The target is a DUF2147 domain-containing protein from Bacteroidota.

Target sequence: MQKNLILSILLIMSWLFIKAQDFTEADKVRGIWFTEDNKSTVEIYRAKNGKYYGKITWLKNPLEEDGTPKVDDQNPDPSKRKEPLIGLLILKGFEYRGNGIYKDGTIYDPDNGKTYSCIMTLTDINHLDIRGYIGISLIGRTTEWVRKKQ

Starting minibinder: ELYNGNAQGGITEEDMAAASQEIVDFIKKNPGASKEDLDKLGQKLYDELERIMDERAAEADKAARSENQ

None of these binders was made or tested, so every structure and outcome described here is a prediction.

The first trial was D47E, in the binder's second helix, where D47 formed a salt bridge with the target's R141. The variant was far less likely to bind, by the model, and the starting design remained the parent sequence. No reliable pose emerged. Glutamate keeps the charge but adds a methylene group, so the extra reach may have been awkward in this setting.

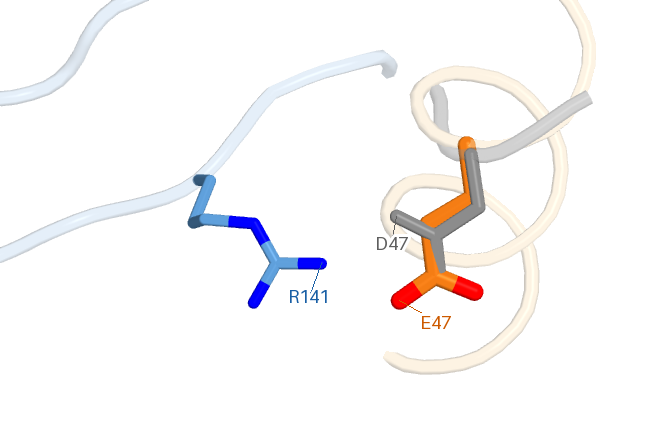
D47E near the target's R141, overlaid on the parent's pose, with the old side chain in gray, the new one in orange and target residues in blue. Dashes in these pictures mark polar contacts in a single prediction; some don't hold up in repeat predictions, and the text doesn't count them.

Y46M replaced the neighboring tyrosine, which lay against the target's Y116, Y133, I134, I139, G140 and R141. This substitution was predicted to destabilize the complex severely and was dropped. The model could not place the binder with confidence. Methionine is hydrophobic, but its thin, flexible chain probably could not cover the surface that a flat ring had.

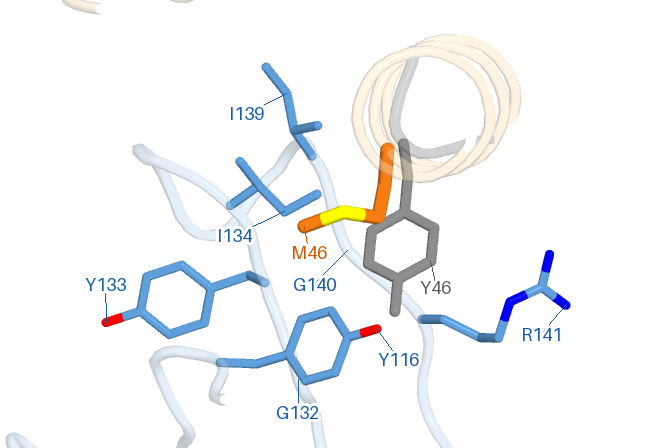
Y46M overlaid on the parent's pose, among target residues including Y116, Y133, I134, I139 and R141.

One helical turn along, E50Y changed a glutamate that rested against the target's Y116 and hydrogen-bonded to it. The result was a much poorer predicted binder, so E50 stayed. With no dependable pose to inspect, the cause is uncertain, but a bulky ring may have been unable to reproduce the carboxylate's hydrogen bond in the space available.

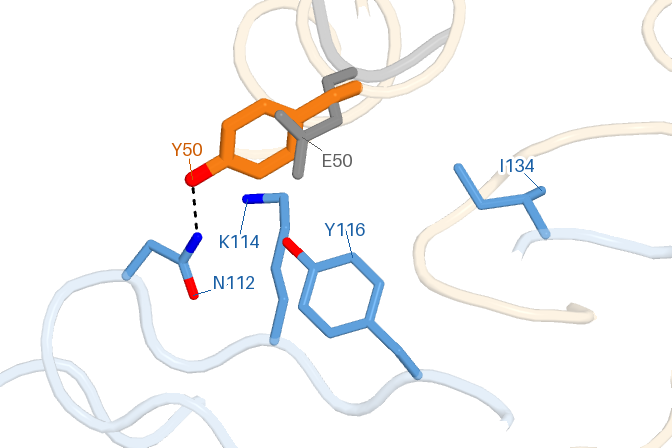
E50Y with the target's N112, K114, Y116 and I134.

Q43E altered a second-helix glutamine that leaned on the target's R141. It was predicted to strengthen binding, and the variant became the parent sequence. E43 kept the contact and added a salt bridge to R141. Glutamate is nearly the same shape as glutamine, so it probably supplied a complementary charge without disturbing the fit.

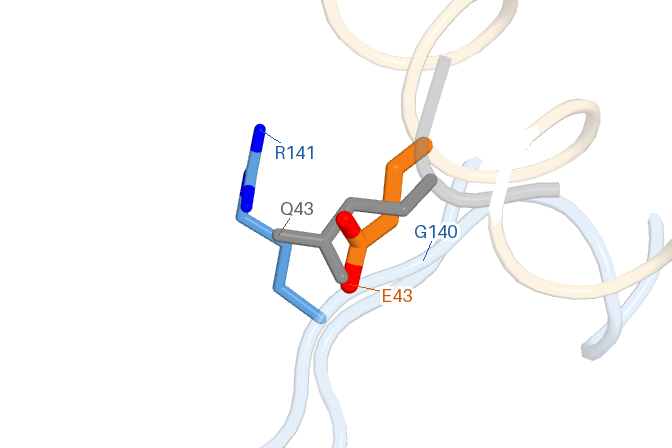
Q43E beside the target's G140 and R141.

In the next trial, L45M swapped out a leucine on the same helix that touched the target's I139. The variant was predicted to bind more weakly and was set aside. M45 still reached I139, so the contacts alone do not explain the loss. Leucine's branched, less mobile side chain may simply have been the snugger partner.

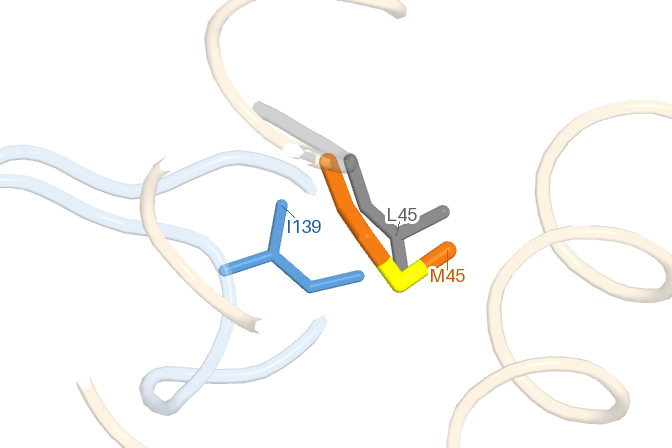
L45M next to the target's I139.

On the binder's first helix, M16Y replaced a methionine in contact with I134, in a target loop. Binding was predicted to weaken, and the parent sequence kept M16. The tyrosine touched both I134 and G135, but the binder shifted on the target. Making room for a rigid ring may have cost more than the added contact was worth.

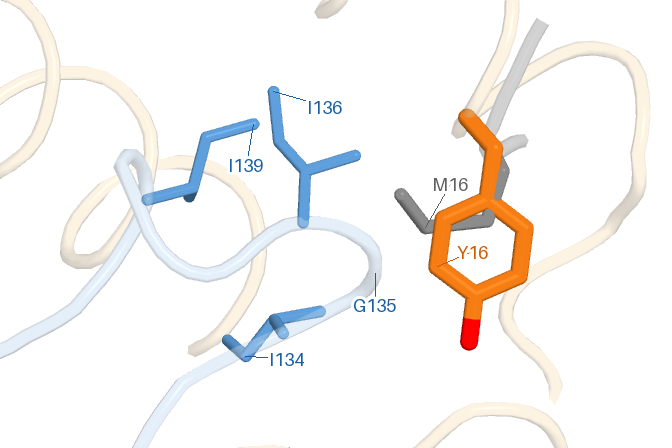
M16Y alongside the target's I134, G135, I136 and I139.

Y46F removed the hydroxyl from the binder's tyrosine, which in the current parent met the target's Y116, I134, I139, G140 and R141. This made a better predicted binder, and the parent sequence now carried Q43E+Y46F. F46 held all those contacts and also reached Y133, as tyrosine had in the starting design. A plausible reading is that the ring did the useful work, while the polar hydroxyl was costly to bury in a largely hydrophobic site.

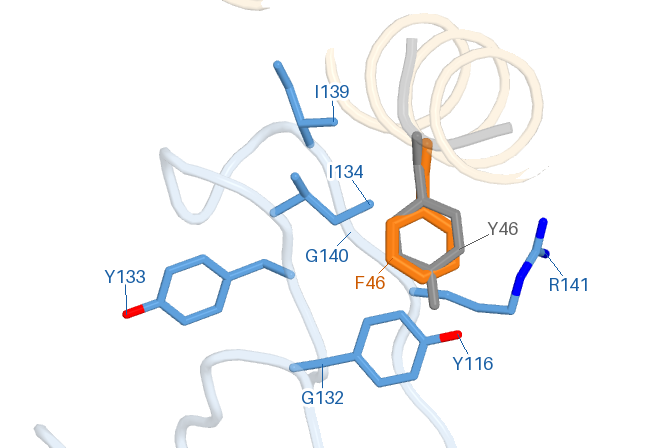
Y46F among target residues including Y116, Y133, I134, I139 and R141.

F46L then put leucine in place of that ring, which spanned the target's Y116, Y133, I134, I139, G140 and R141. By the model, the variant was much less likely to bind, and it was discarded. It had no trustworthy pose. As with methionine earlier, hydrophobicity alone seemed insufficient without the breadth of an aromatic ring.

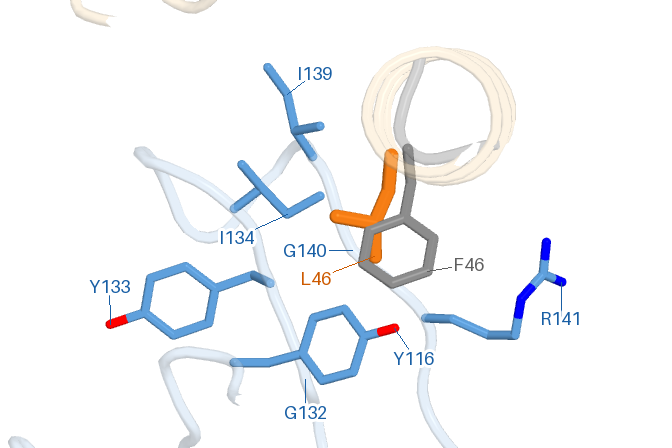
F46L overlaid on the parent's pose, with target residues including Y116, Y133, I134 and I139.

D47E was tried again on the updated parent, where D47 still formed its salt bridge with the target's R141. Predicted binding was about the same, and D47 was retained. E47 preserved the bridge, and the binder's E50 gained one to R141 as well. The contrast with the first trial suggests that the interface with E43 and F46 could absorb a change that the starting one could not. A substitution's effect can depend on the sequence around it.

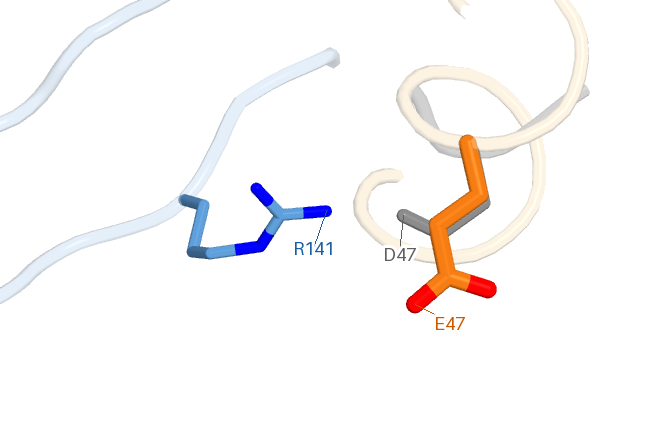
D47E in the updated parent, beside the target's R141.

L2R changed a leucine in the binder's N-terminal loop that had no consistent contact with the target. The variant was neither more nor less likely to bind, by the model, and was not kept. Arginine found no lasting partner either, which probably explains why adding a charge mattered so little.

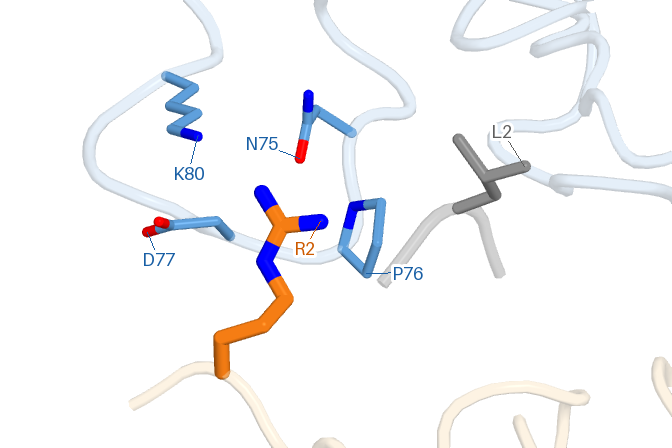
L2R near the target's N75, P76, D77 and K80, with the parent overlaid on the new pose.

Next door, Y3W enlarged a loop residue that only grazed the target's Y133 and I134. Predicted binding hardly moved, leaving the parent sequence as it was. Tryptophan made no steady contact, and losing the tyrosine's light touch apparently cost little.

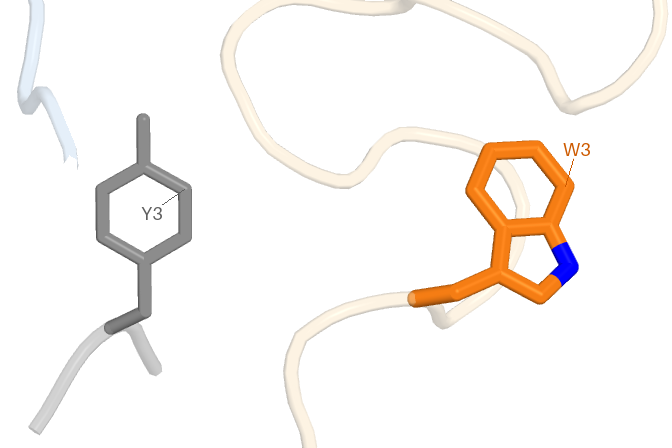
Y3W with the parent overlaid on the new pose and no target residue close enough to show.

Back on the second helix, F46V substituted valine for the phenylalanine nestled among the target's Y116, Y133, I134, I139, G140 and R141. It was predicted to weaken binding sharply, and F46 stayed. The model found no convincing arrangement for the complex. Valine is much shorter and probably left most of the site unfilled, and its branching near the backbone also suits helices poorly.

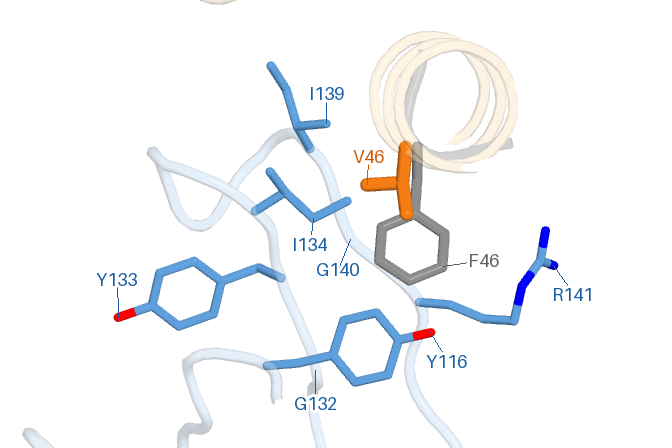
F46V overlaid on the parent's pose, with target residues including Y116, Y133, I134 and I139.

F46M exchanged the same ring, with its contacts to the target's Y116, Y133, I134, I139, G140 and R141, for methionine. This variant was a far poorer predicted binder and was not carried forward. Again the pose was unreliable. Methionine had now fared badly both with and without E43, which suggests that the added salt bridge could not make up for a missing aromatic side chain.

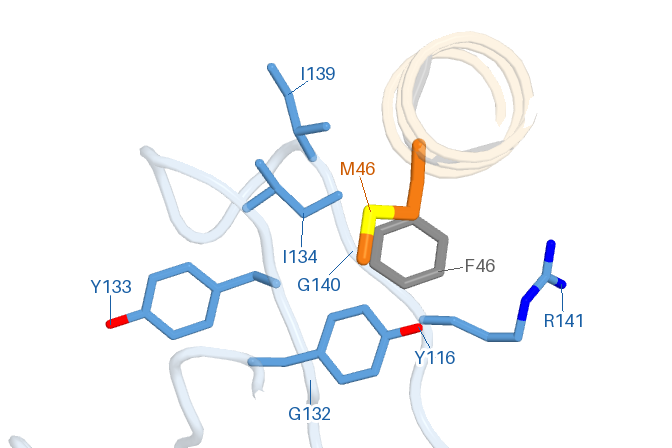
F46M overlaid on the parent's pose, with target residues including Y116, Y133, I134 and I139.

N6W placed tryptophan in the binder's N-terminal loop, at an asparagine with no regular target contact. The predicted stability of the complex was essentially unchanged, so N6 remained. W6 did settle against the target's I134 and G135. Any benefit may have been offset by the cost of pinning down a flexible loop, and a new contact was evidently no guarantee of a gain.

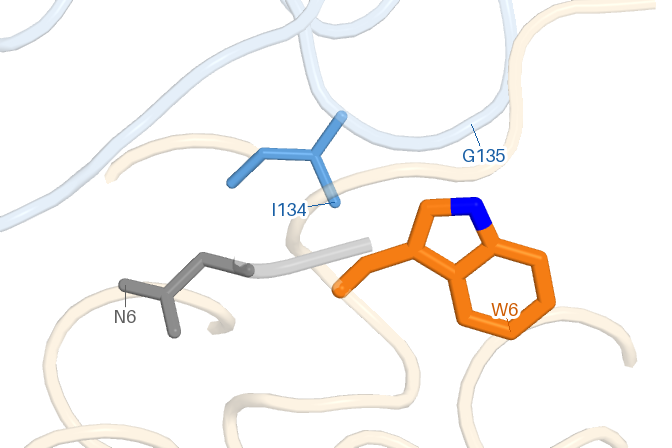
N6W by the target's I134 and G135, with the parent overlaid on the new pose.

L2Y returned to the binder's loop leucine, which lacked a steady partner on the target. The variant was predicted to bind about as tightly as the parent sequence, which stayed in place. Y2 also failed to engage, although the binder's Q8 picked up a hydrogen bond to the backbone of the target's T115. Together with L2R, this suggested that position 2 contributed little.

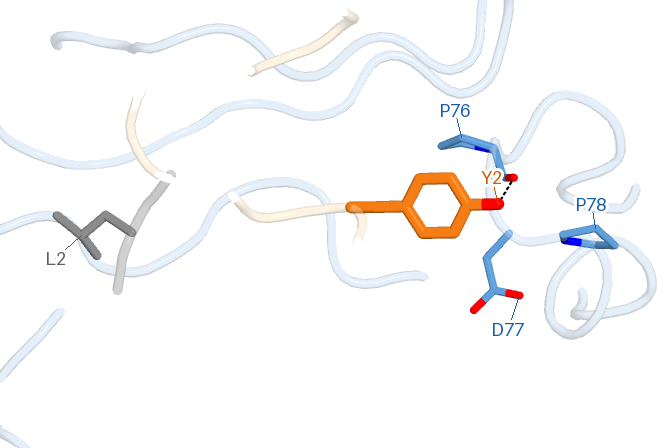
L2Y near the target's P76, D77 and P78, with the parent overlaid on the new pose.

Y3N put a small polar residue in place of the loop tyrosine that brushed the target's Y133 and I134. It made no real difference to predicted binding and was not adopted. N3 had no persistent contact. Since both larger and smaller side chains were tolerated, the original ring was probably incidental to the interface.

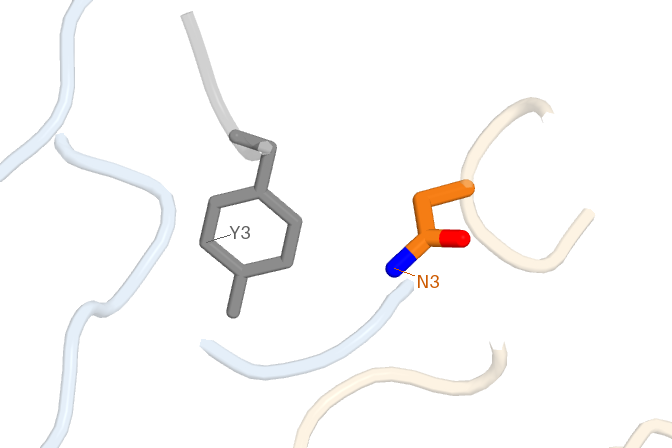
Y3N with the parent overlaid on the new pose and no target residue near enough to draw.

G42V added a side chain to a second-helix glycine that made only glancing contact with the target's L138, I139 and G140. The substitution was predicted to destabilize the complex greatly, so the glycine was kept. No credible pose was found. Glycine probably let the helix approach this stretch of the target closely, and valine would have wedged them apart. A position with little contact can still have no room to spare.

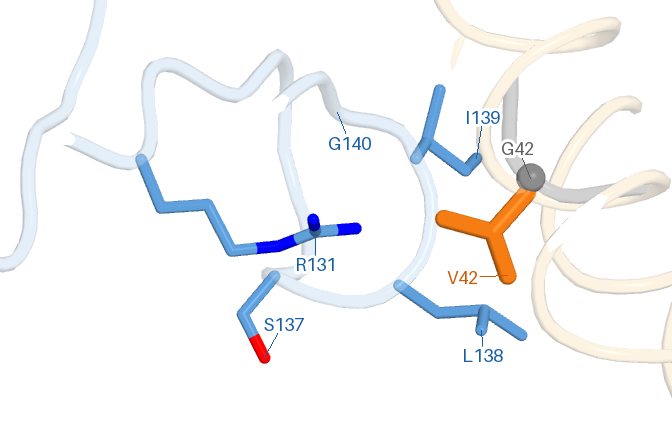
G42V overlaid on the parent's pose, near the target's R131, S137, L138, I139 and G140.

A turn earlier in the helix, L38Y replaced a leucine that just skimmed the target's L138. The variant was a comparable predicted binder, and the parent sequence was unchanged. Y38 met L138 just as lightly, while the binder's F46 lost its contact with R141. This position seemed to lie at the rim, with room for a ring but little for it to grip.

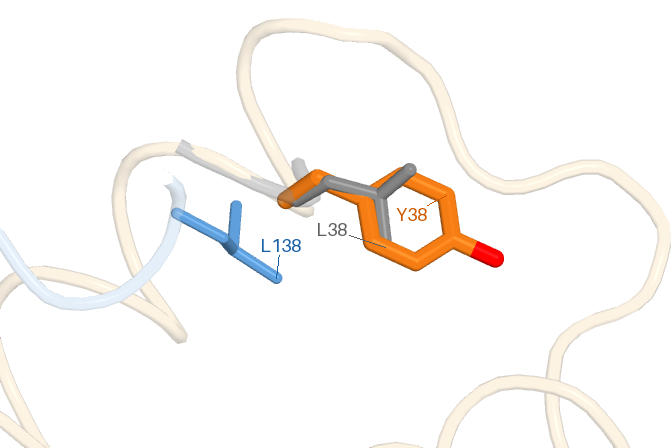
L38Y beside the target's L138.

The best design overall carried Q43E+Y46F. It was predicted to bind much more tightly than the starting design, with a confidently modelled interface.

Final sequence: ELYNGNAQGGITEEDMAAASQEIVDFIKKNPGASKEDLDKLGEKLFDELERIMDERAAEADKAARSENQ

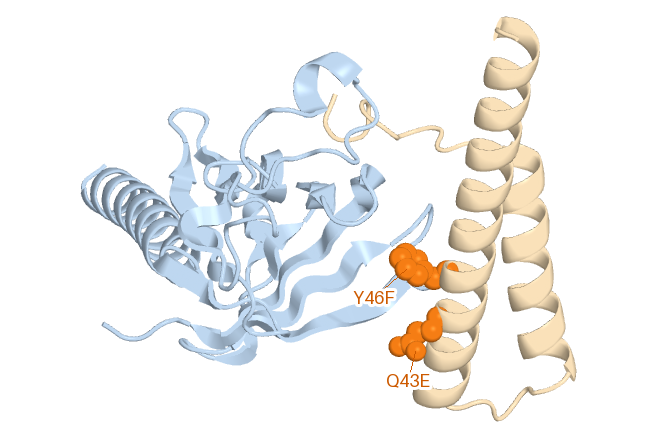
The final complex, with the target in pale blue, the binder in pale orange and the side chains changed by Q43E+Y46F as orange spheres.

For this target, the predictions favor a helix that presents an aromatic ring at binder position 46 to the patch formed by the target's Y116, Y133, I134, I139, G140 and R141. Phenylalanine did best and tyrosine was workable, while methionine, leucine and valine are to be avoided. Hydrophobic binder residues surround that anchor, with M16, L49 and M53 on the target's I134, I23 on L138 and I139, and L45 on I139. Methionine was preferred to tyrosine at 16, and leucine to methionine at 45. Position 42 appears to need very little bulk, making glycine the safe choice.

Around this core, the predictions favor acidic binder side chains. E43 and D47 pair with the target's R141, E50 hydrogen-bonds to Y116, and D54, which was never varied, pairs with K114. Tyrosine at 50 is best avoided, and aspartate is safer at 47, where glutamate was tolerated only in the improved sequence. The substitutions tried in the N-terminal loop and at position 38 offered no predicted advantage, even when they added a contact.